The target is a heat-inducible protein from Myroides.

Target sequence: MYISKKNMKKITLIVALAIATVSCNSKKETATPQDQTATEQVAATNAALVGTVWKLTEVNNQAITLDKDFPKEPQLTFNPDHSVNGNLGCNGFGASYESKDNTLTISQIASTQMACPNLEIEQKFIEVLTNSASFEIKATTLLLKNTKGEVLATLKAK

Starting binder, a 65-residue minibinder: GYYPYPFPFYKPASEEARKELEKILKKYEKENGKPIEILEILEKENYYVAFFKYDGEYYRQIFRK

Here is the predicted structure of the unmutated complex.
């Protein structure tokens, strides 16, 4: 049985992040600042993977539904330091990621373990993150895909 | 609210995997300076999940296979 050395190195950082809370920073400075005067037909600029707050909207091609009394939106942000953090539905989380071109690997997911009405969504989001192998961005939509290229989840830029 | 919550679709990790993950968590116990109380080490197809208590709070950590 083999355990990745990346997992061993990252656990100390992830535990500290889970303790410190989720709300670190975000940078949605300007809505969609592009000078498109010369490139109107090039189409809209895709949101960047890194730095965008991505809200989970669908898992396995089905829209998620949040409990009205616990409406914390499942979401995540990929950071320039190769960390990723967000909320799973009930719990905040931190993790590490690697990405090259359109590949994506998320590892070392750590979170608190609090029960709430959105646990089913949270478990589905965990499965999405652990099974993600690639991504595709179309304008403000992020698709997370498995090793077979099947779409696991759809997220939208906030 | 805090609660250790083993989901019914996990299974116990093999004894070999449990030993390895326990060693990893014990190393990080030293690095963090506070005890980690391991509650469960479970398994799914693509990952292990450890449930533990640290500094009065309940956590889970996922380890990819």
């Amino acid at each position: 049985m083999y355990i990745s050395k990346k997992n061993m190195k990252k656990i100390t950082l992830i535990v500290a992040l889970a303790i410190a809370t989720v709300s670190c920073n975000s940078k949605k400075e300007t809505a969609t600042p592009q000078d498109q005067t010369a490139t109107e037909q090039v189409a809209a600029t895709n949101a960047a993977l890194v730095g965008t707050v991505w809200k989970l909207t669908e898992v396995n091609n089905q829209a998620i539904t949040l409990d009205k009394d616990f409406p914390k939106e499942p979401q995540l942000t990929f950071n320039p330091d190769h960390s990723v953090n967000g909320n799973l539905g009930c719990n905040g989380f931190g993790a590490s990621y690697e990405s090259k071109d359109n590949t994506l690997t998320i590892s070392q997911i750590a979170s608190t373990q609090m029960a709430c009405p959105n646990l089913e969504i949270e478990q589905k989001f965990i499965e999405v993150l652990t099974n993600s192998a690639s991504f595709e961005i179309k304008a403000t939509t992020l698709l997370l895909k498995n090793t077979k290229g099947e779409v696991l989840a759809t997220l939208k830029a906030k | 609210g805090y609660y250790p919550y083993p989901f019914p679709f996990y299974k116990p990790a093999s004894e070999e995997a449990r030993k390895e993950l326990e060693k990893i968590l014990k190393k990080y116990e030293k690095e963090n300076g506070k005890p980690i109380e391991i509650l469960e080490i479970l398994e799914k197809e693509n990952y292990y999940v450890a449930f533990f208590k640290y500094d009065g709070e309940y956590y889970r950590q996922i380890f990819r296979k």

The binder's third strand runs alongside the target, with Y58, R60 and I62 making backbone hydrogen bonds to target Q113, S111 and I109. Binder F9, Y10, K44, N46 and Y47 meet the target helix carrying Q123, E127 and N131, while the binder's own helix rests against the target's N-terminal region. All structures here are computed, and the effect of each replacement is inferred from prediction, not measured.

Replacements are always in the binder. Each variant is made from and compared with the current lead, initially the starting design.

## Variant 1: positions 47 and 61

Y47 hydrogen-bonds to target Q123 and E127; Q61 bonds to the target backbone at Q108 and I109. What do Y47->R and Q61->L do?

Result: Predicted binding is about the same, and the lead stays. R47 forms a salt bridge with target E127, and L61 lies against target I11, Q108 and A110. New contacts may offset the lost hydrogen bonds.

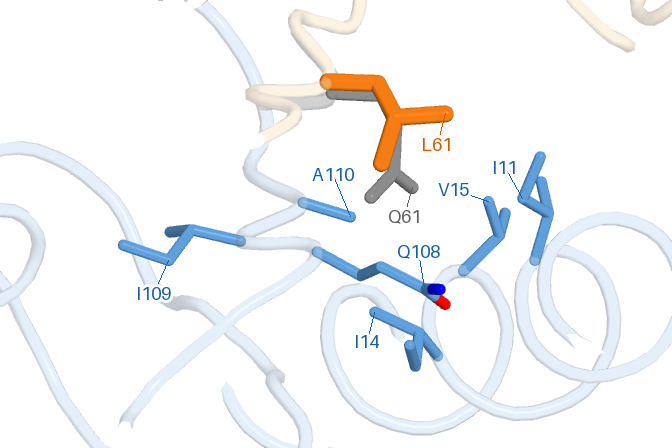
Q61->L near target I11, Q108, I109 and A110, with the old side chain gray, the new one orange and target residues blue. These views use one predicted model apiece and draw its polar contacts as dashes; a bond that most other predictions lack is treated as absent in the text.

## Variant 2: position 2

Y2 only grazes target Q113 and M114. How does Y2->E fare?

Result: The modelled interface is no better or worse, so the lead stands. The pose shifts and E2 finds no steady partner, suggesting the ring contributed little.

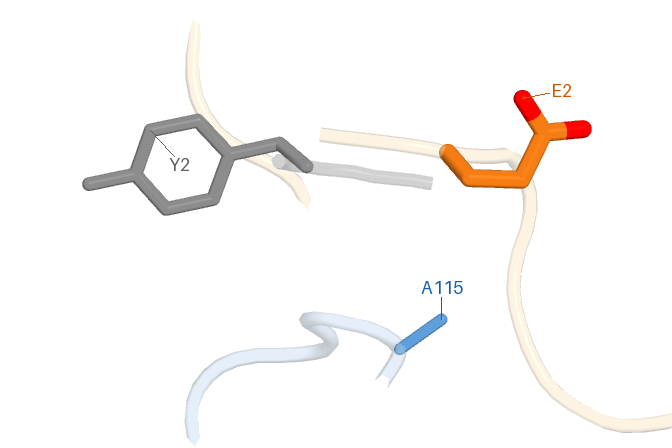
Y2->E near target A115, with the old binder laid onto the new pose.

## Variant 3: positions 31, 44 and 63

E31 hydrogen-bonds to target T12, K44 forms a salt bridge with target E127, and F63 rests on target I11. What follows from E31->D, K44->V and F63->Y?

Result: The variant is predicted to bind far worse and is dropped. No reliable pose emerges. A shorter acid, a lost positive charge and an added hydroxyl could each contribute.

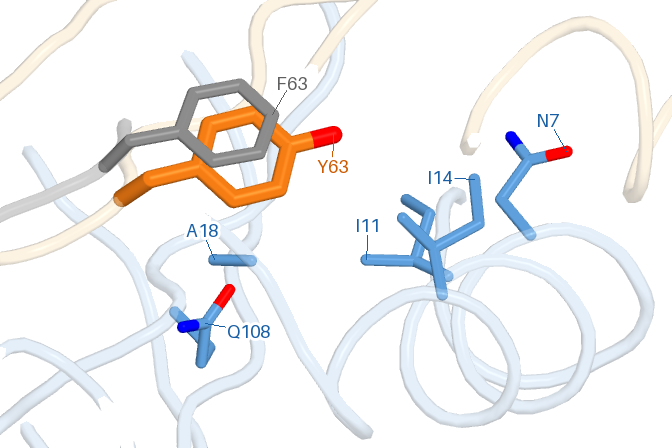
F63->Y near target N7, I11 and I14.

## Variant 4: positions 44, 52 and 63

K44 pairs with target E127, F52 brushes target V15, and F63 contacts target I11. What about K44->E, F52->L and F63->H?

Result: These replacements are predicted to impair binding and are not kept. The binder's placement becomes uncertain. E44 might repel target E127, but the loss of either phenylalanine could also matter.

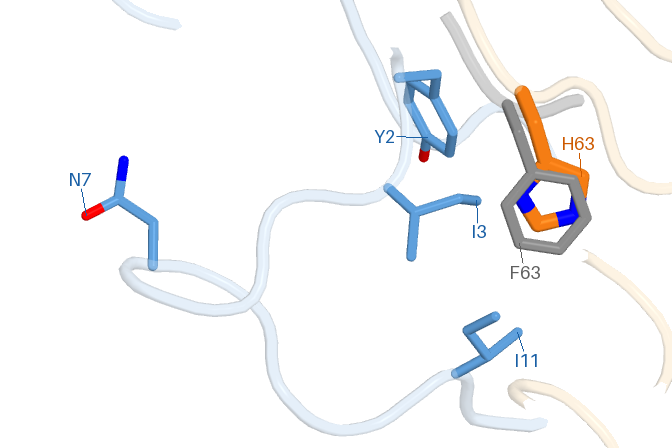
F63->H near target I3, N7 and I11.

## Variant 5: positions 17 and 59

A17 touches target M1, and Y59 lies against target I19 and T112. What happens with A17->M and Y59->H?

Result: The lead remains, as predicted binding hardly moves. Both new side chains make only glancing contacts, while binder E20 and Y28 pick up target M8 and L13, perhaps compensating.

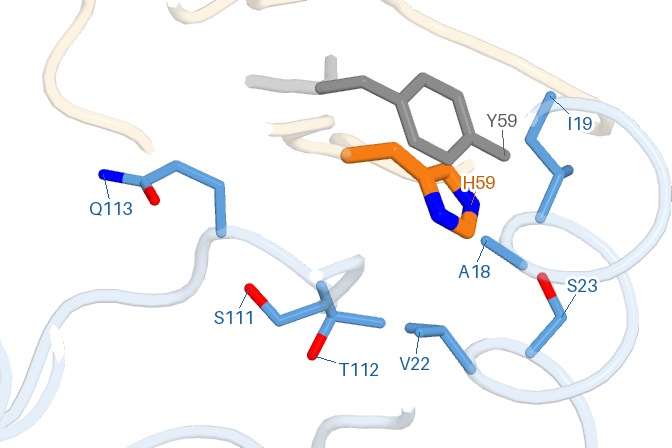
Y59->H near target I19, S111, T112 and Q113.

## Variant 6: position 62

I62 pairs its backbone with target I109 and sets its side chain against target I109 and T130. What does I62->K do?

Result: This single replacement is predicted to destabilize the complex severely and is discarded. The binder has no dependable pose. Lysine probably puts a charge where a branched, nonpolar side chain fitted snugly.

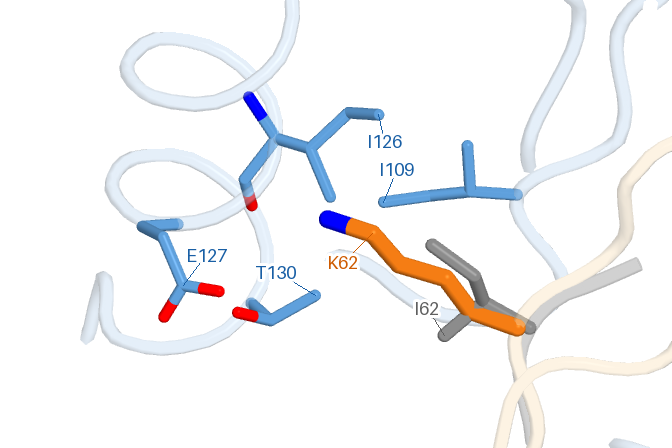
I62->K near target I109, I126, E127 and T130, with the variant laid onto the earlier design's pose.

## Variant 7: positions 21 and 63

L21 has faint contact with target I3, and F63 leans on target I11. How do L21->G and F63->L fare?

Result: The modelled interface deteriorates, and the lead is unchanged. The pose is too uncertain to interpret. Glycine may loosen the binder's helix, or leucine may cover target I11 less well.

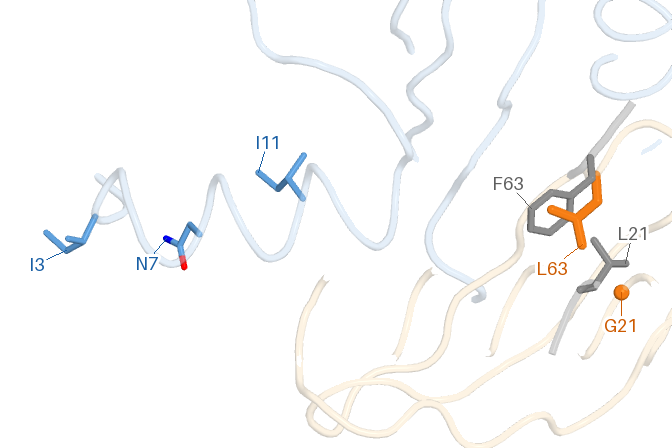
F63->L and L21->G near target I3, N7 and I11.

## Variant 8: positions 59 and 64

Y59 contacts target I19 and T112, while R64 rests on target S107. What comes of Y59->L and R64->K?

Result: The pair is predicted to improve binding, and both enter the current lead. L59 keeps the contact with target T112. K64 hydrogen-bonds to the target backbone at I106 and T130, plausibly anchoring the strand's end, though neither replacement is tested alone.

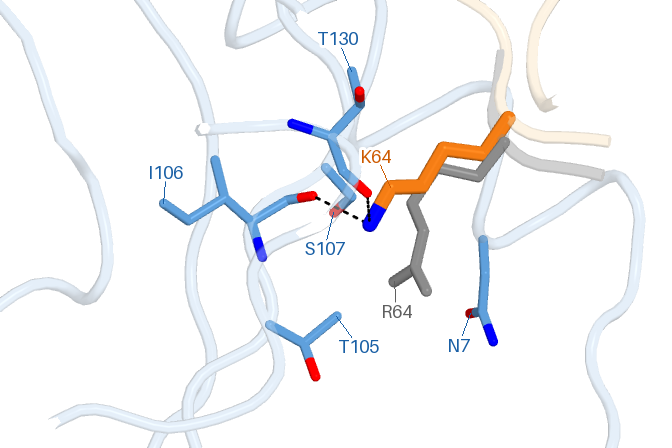
R64->K near target I106, S107 and T130.

## Variant 9: positions 1 and 10

G1 skims target M114, and Y10 touches and hydrogen-bonds to target Q123. What do G1->A and Y10->F change?

Result: The modelled interface deteriorates sharply, so neither is kept. A1 has no steady contact, F10 scarcely reaches target Q123, and binder Y3 and F9 lose contacts too. The missing hydroxyl may matter, but variant 1 lost that hydrogen bond without a net cost, and G1->A cannot be excluded.

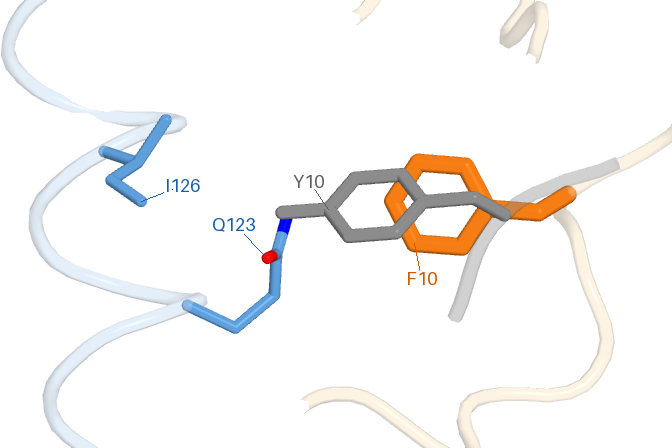
Y10->F near target Q123 and I126.

## Variant 10: position 2

In the current lead, Y2 lies against target Q113. What does Y2->E do in this setting?

Result: Predicted binding is again essentially level, and the lead holds. E2 makes no lasting contact, and small gains elsewhere may balance the losses.

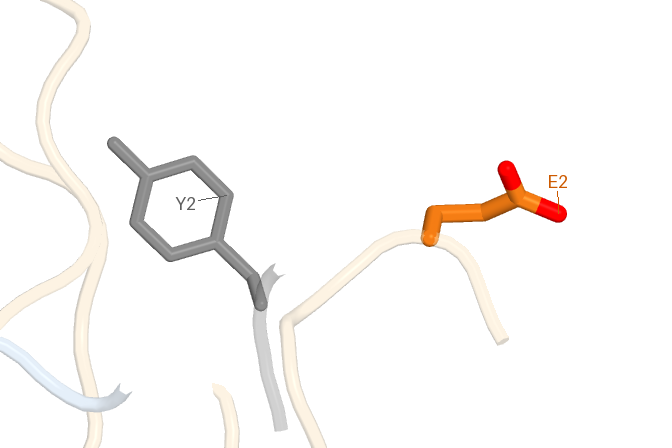
Y2->E with the old binder laid onto the new pose and no target residue close enough to draw.

## Variant 11: positions 47 and 62

Y47 contacts target Q123, E127 and T130, and I62 pairs with and presses against target I109. What follows from Y47->S and I62->Y?

Result: The variant is predicted to bind much worse and is set aside. No trustworthy pose is found. Serine may be too short to reach the target helix, and tyrosine too bulky beside target I109.

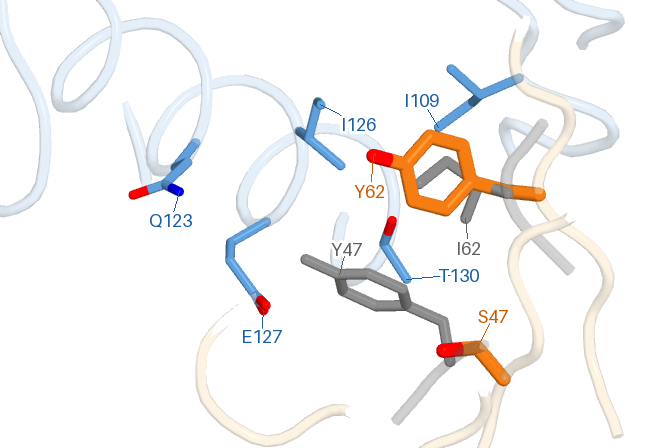
I62->Y and Y47->S near target I109, Q123, I126, E127 and T130.

## Variant 12: positions 1 and 60

G1 lightly touches target M114. R60 hydrogen-bonds to target S111 and the T112 backbone, and forms a salt bridge with target E122. How do G1->Y and R60->T fare?

Result: Together they are predicted to impair binding greatly, and the lead stays. The pose becomes unreliable. Threonine lacks arginine's reach and charge, a likely cause, although both variants that replace G1 fare badly.

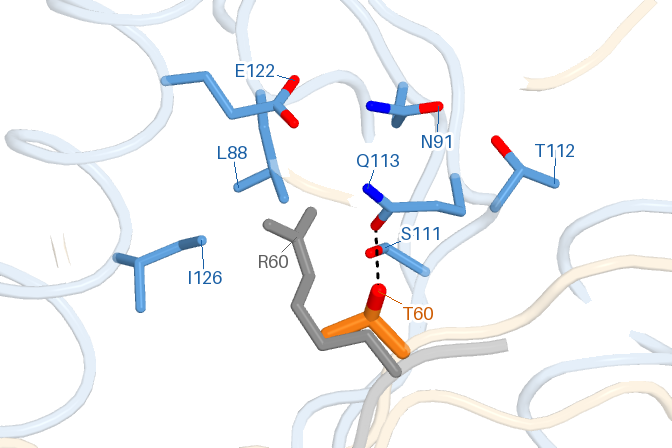
R60->T near target S111, T112, Q113 and E122.

## Variant 13: positions 2, 46 and 51

Y2 and F51 both rest on target Q113, and N46 hydrogen-bonds to target N131. What happens with Y2->V, N46->L and F51->N?

Result: The set is predicted to destabilize the complex and is not adopted. N51 gains a hydrogen bond to target Q113, but V2 has no steady partner and L46 cannot keep the bond to target N131. The pose shifts and binder F9 and Y10 lose their hold on target Q123, so the cost may be spread widely.

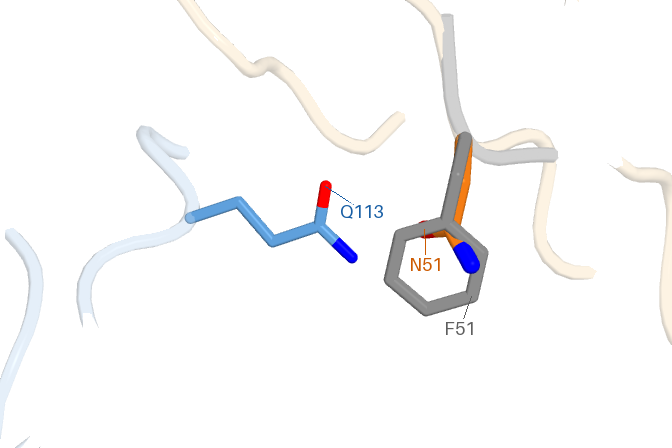
F51->N beside target Q113.

## Variant 14: position 7

F7, in the N-terminal loop, has no steady target contact. What does F7->P do?

Result: The modelled interface is about as good as before, and the replacement is not kept. P7 just brushes target L119, apparently too lightly to matter.

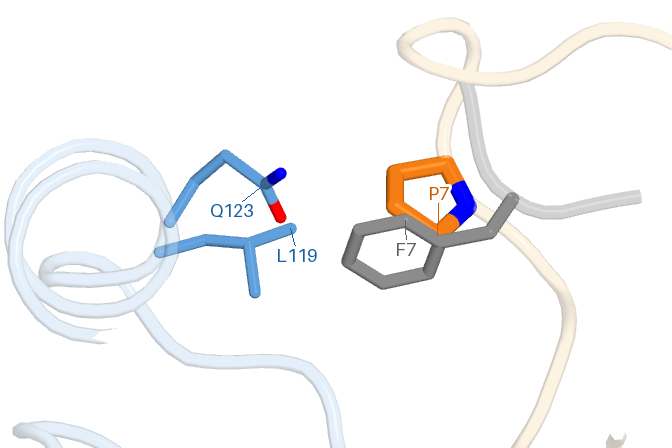
F7->P near target L119 and Q123.

## Variant 15: position 4

P4, in the same loop, also lacks a steady target contact. What does P4->A do?

Result: This variant is predicted to bind better and becomes the current lead. The A4 backbone hydrogen-bonds to target Q113, and the residue nestles against target Q113, A115 and L119. Binder Y2 gains a backbone bond to target A115. Alanine has the backbone NH that proline lacks and allows more conformations, which probably lets the loop pair with the target.

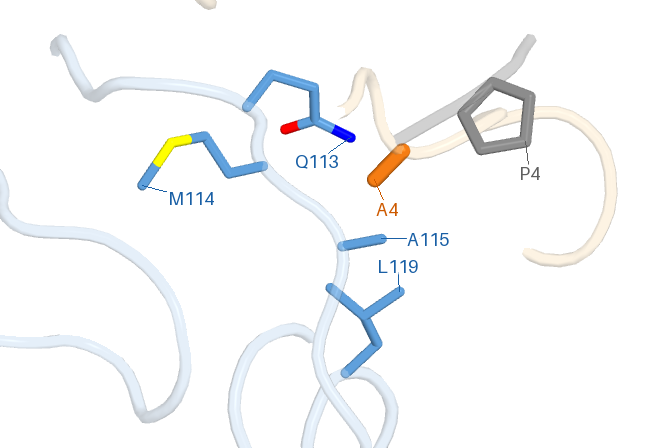
P4->A near target Q113, M114, A115 and L119, with the old binder laid onto the new pose.

## Variant 16: positions 7, 32 and 59

Neither F7 nor N32 contacts the target steadily, and L59 touches target T112. What comes of F7->P, N32->L and L59->Y?

Result: The modelled interface improves, and all three are carried forward. P7 rests on target Q123, L32 meets target L13 and L17, and the restored Y59 spans target K10, I11, I14 and T112. Added nonpolar contact with the target's N-terminal helix is a plausible reason. F7->P alone was neutral in an earlier lead, but the shares here cannot be separated.

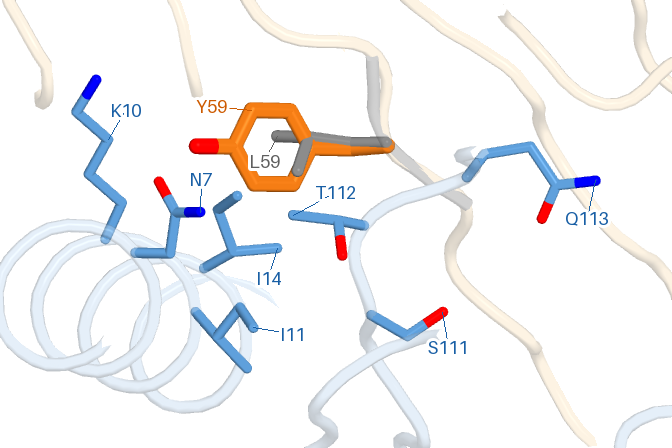
L59->Y near target K10, I11, I14 and T112.

## Variant 17: position 52

F52 now lies against target I14. What does F52->A do?

Result: The replacement is predicted to impair binding and is rejected. A52 loses steady contact, and binder Q61 loses its hydrogen bond to the target Q108 backbone. The ring probably fills space that a methyl group cannot.

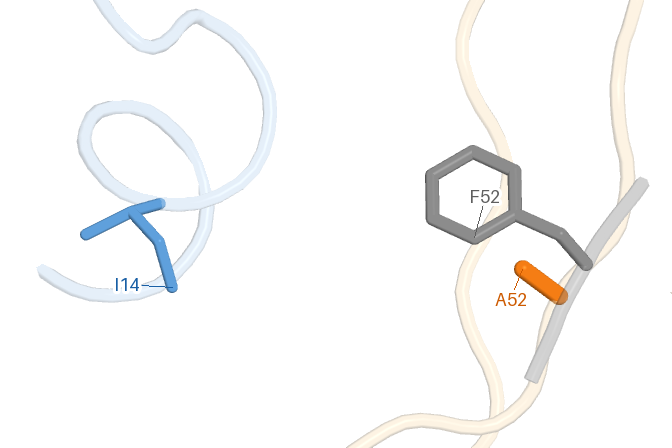
F52->A beside target I14.

## The final design

Variant 16 is the best overall. It has a confidently modelled interface and is predicted to bind far better than the start. Its net replacements are P4->A, F7->P, N32->L and R64->K, with position 59 back to tyrosine.

Final sequence: GYYAYPPPFYKPASEEARKELEKILKKYEKELGKPIEILEILEKENYYVAFFKYDGEYYRQIFKK

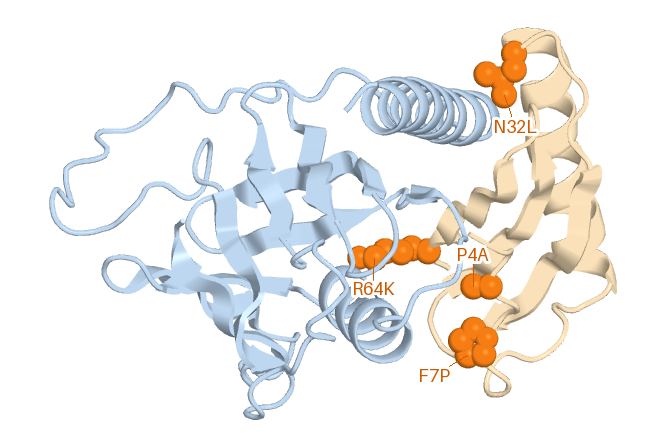
The whole final complex, with the target pale blue, the binder pale orange and side chains that differ from the start as orange spheres.

## What this target wants

The predictions favor a binder strand paired with target I109, S111 and Q113, and a loop whose backbone bonds to target Q113 and A115. Single replacements give the clearest guidance: alanine over proline at binder position 4, nonpolar isoleucine over lysine at 62, and phenylalanine over alanine at 52.

Grouped replacements give more tentative support to binder R60 and K44 facing target E122 and E127, K64 reaching the target backbone, and hydrogen-bonding side chains at 10 and 46. Binder position 47 appears to need length and a hydrogen-bond donor, as tyrosine or arginine provides. Binder L32 and Y59 suit the nonpolar face of the target's N-terminal helix, although position 59 accepts several side chains. Position 2 tolerates losing its ring.

The predictions argue against charge or extra bulk at binder position 62, short side chains at 47, 52 or 60, and an acid facing target E127. Binder G1 and F63 also deserve caution: every variant replacing either is predicted to bind worse, though neither was changed alone.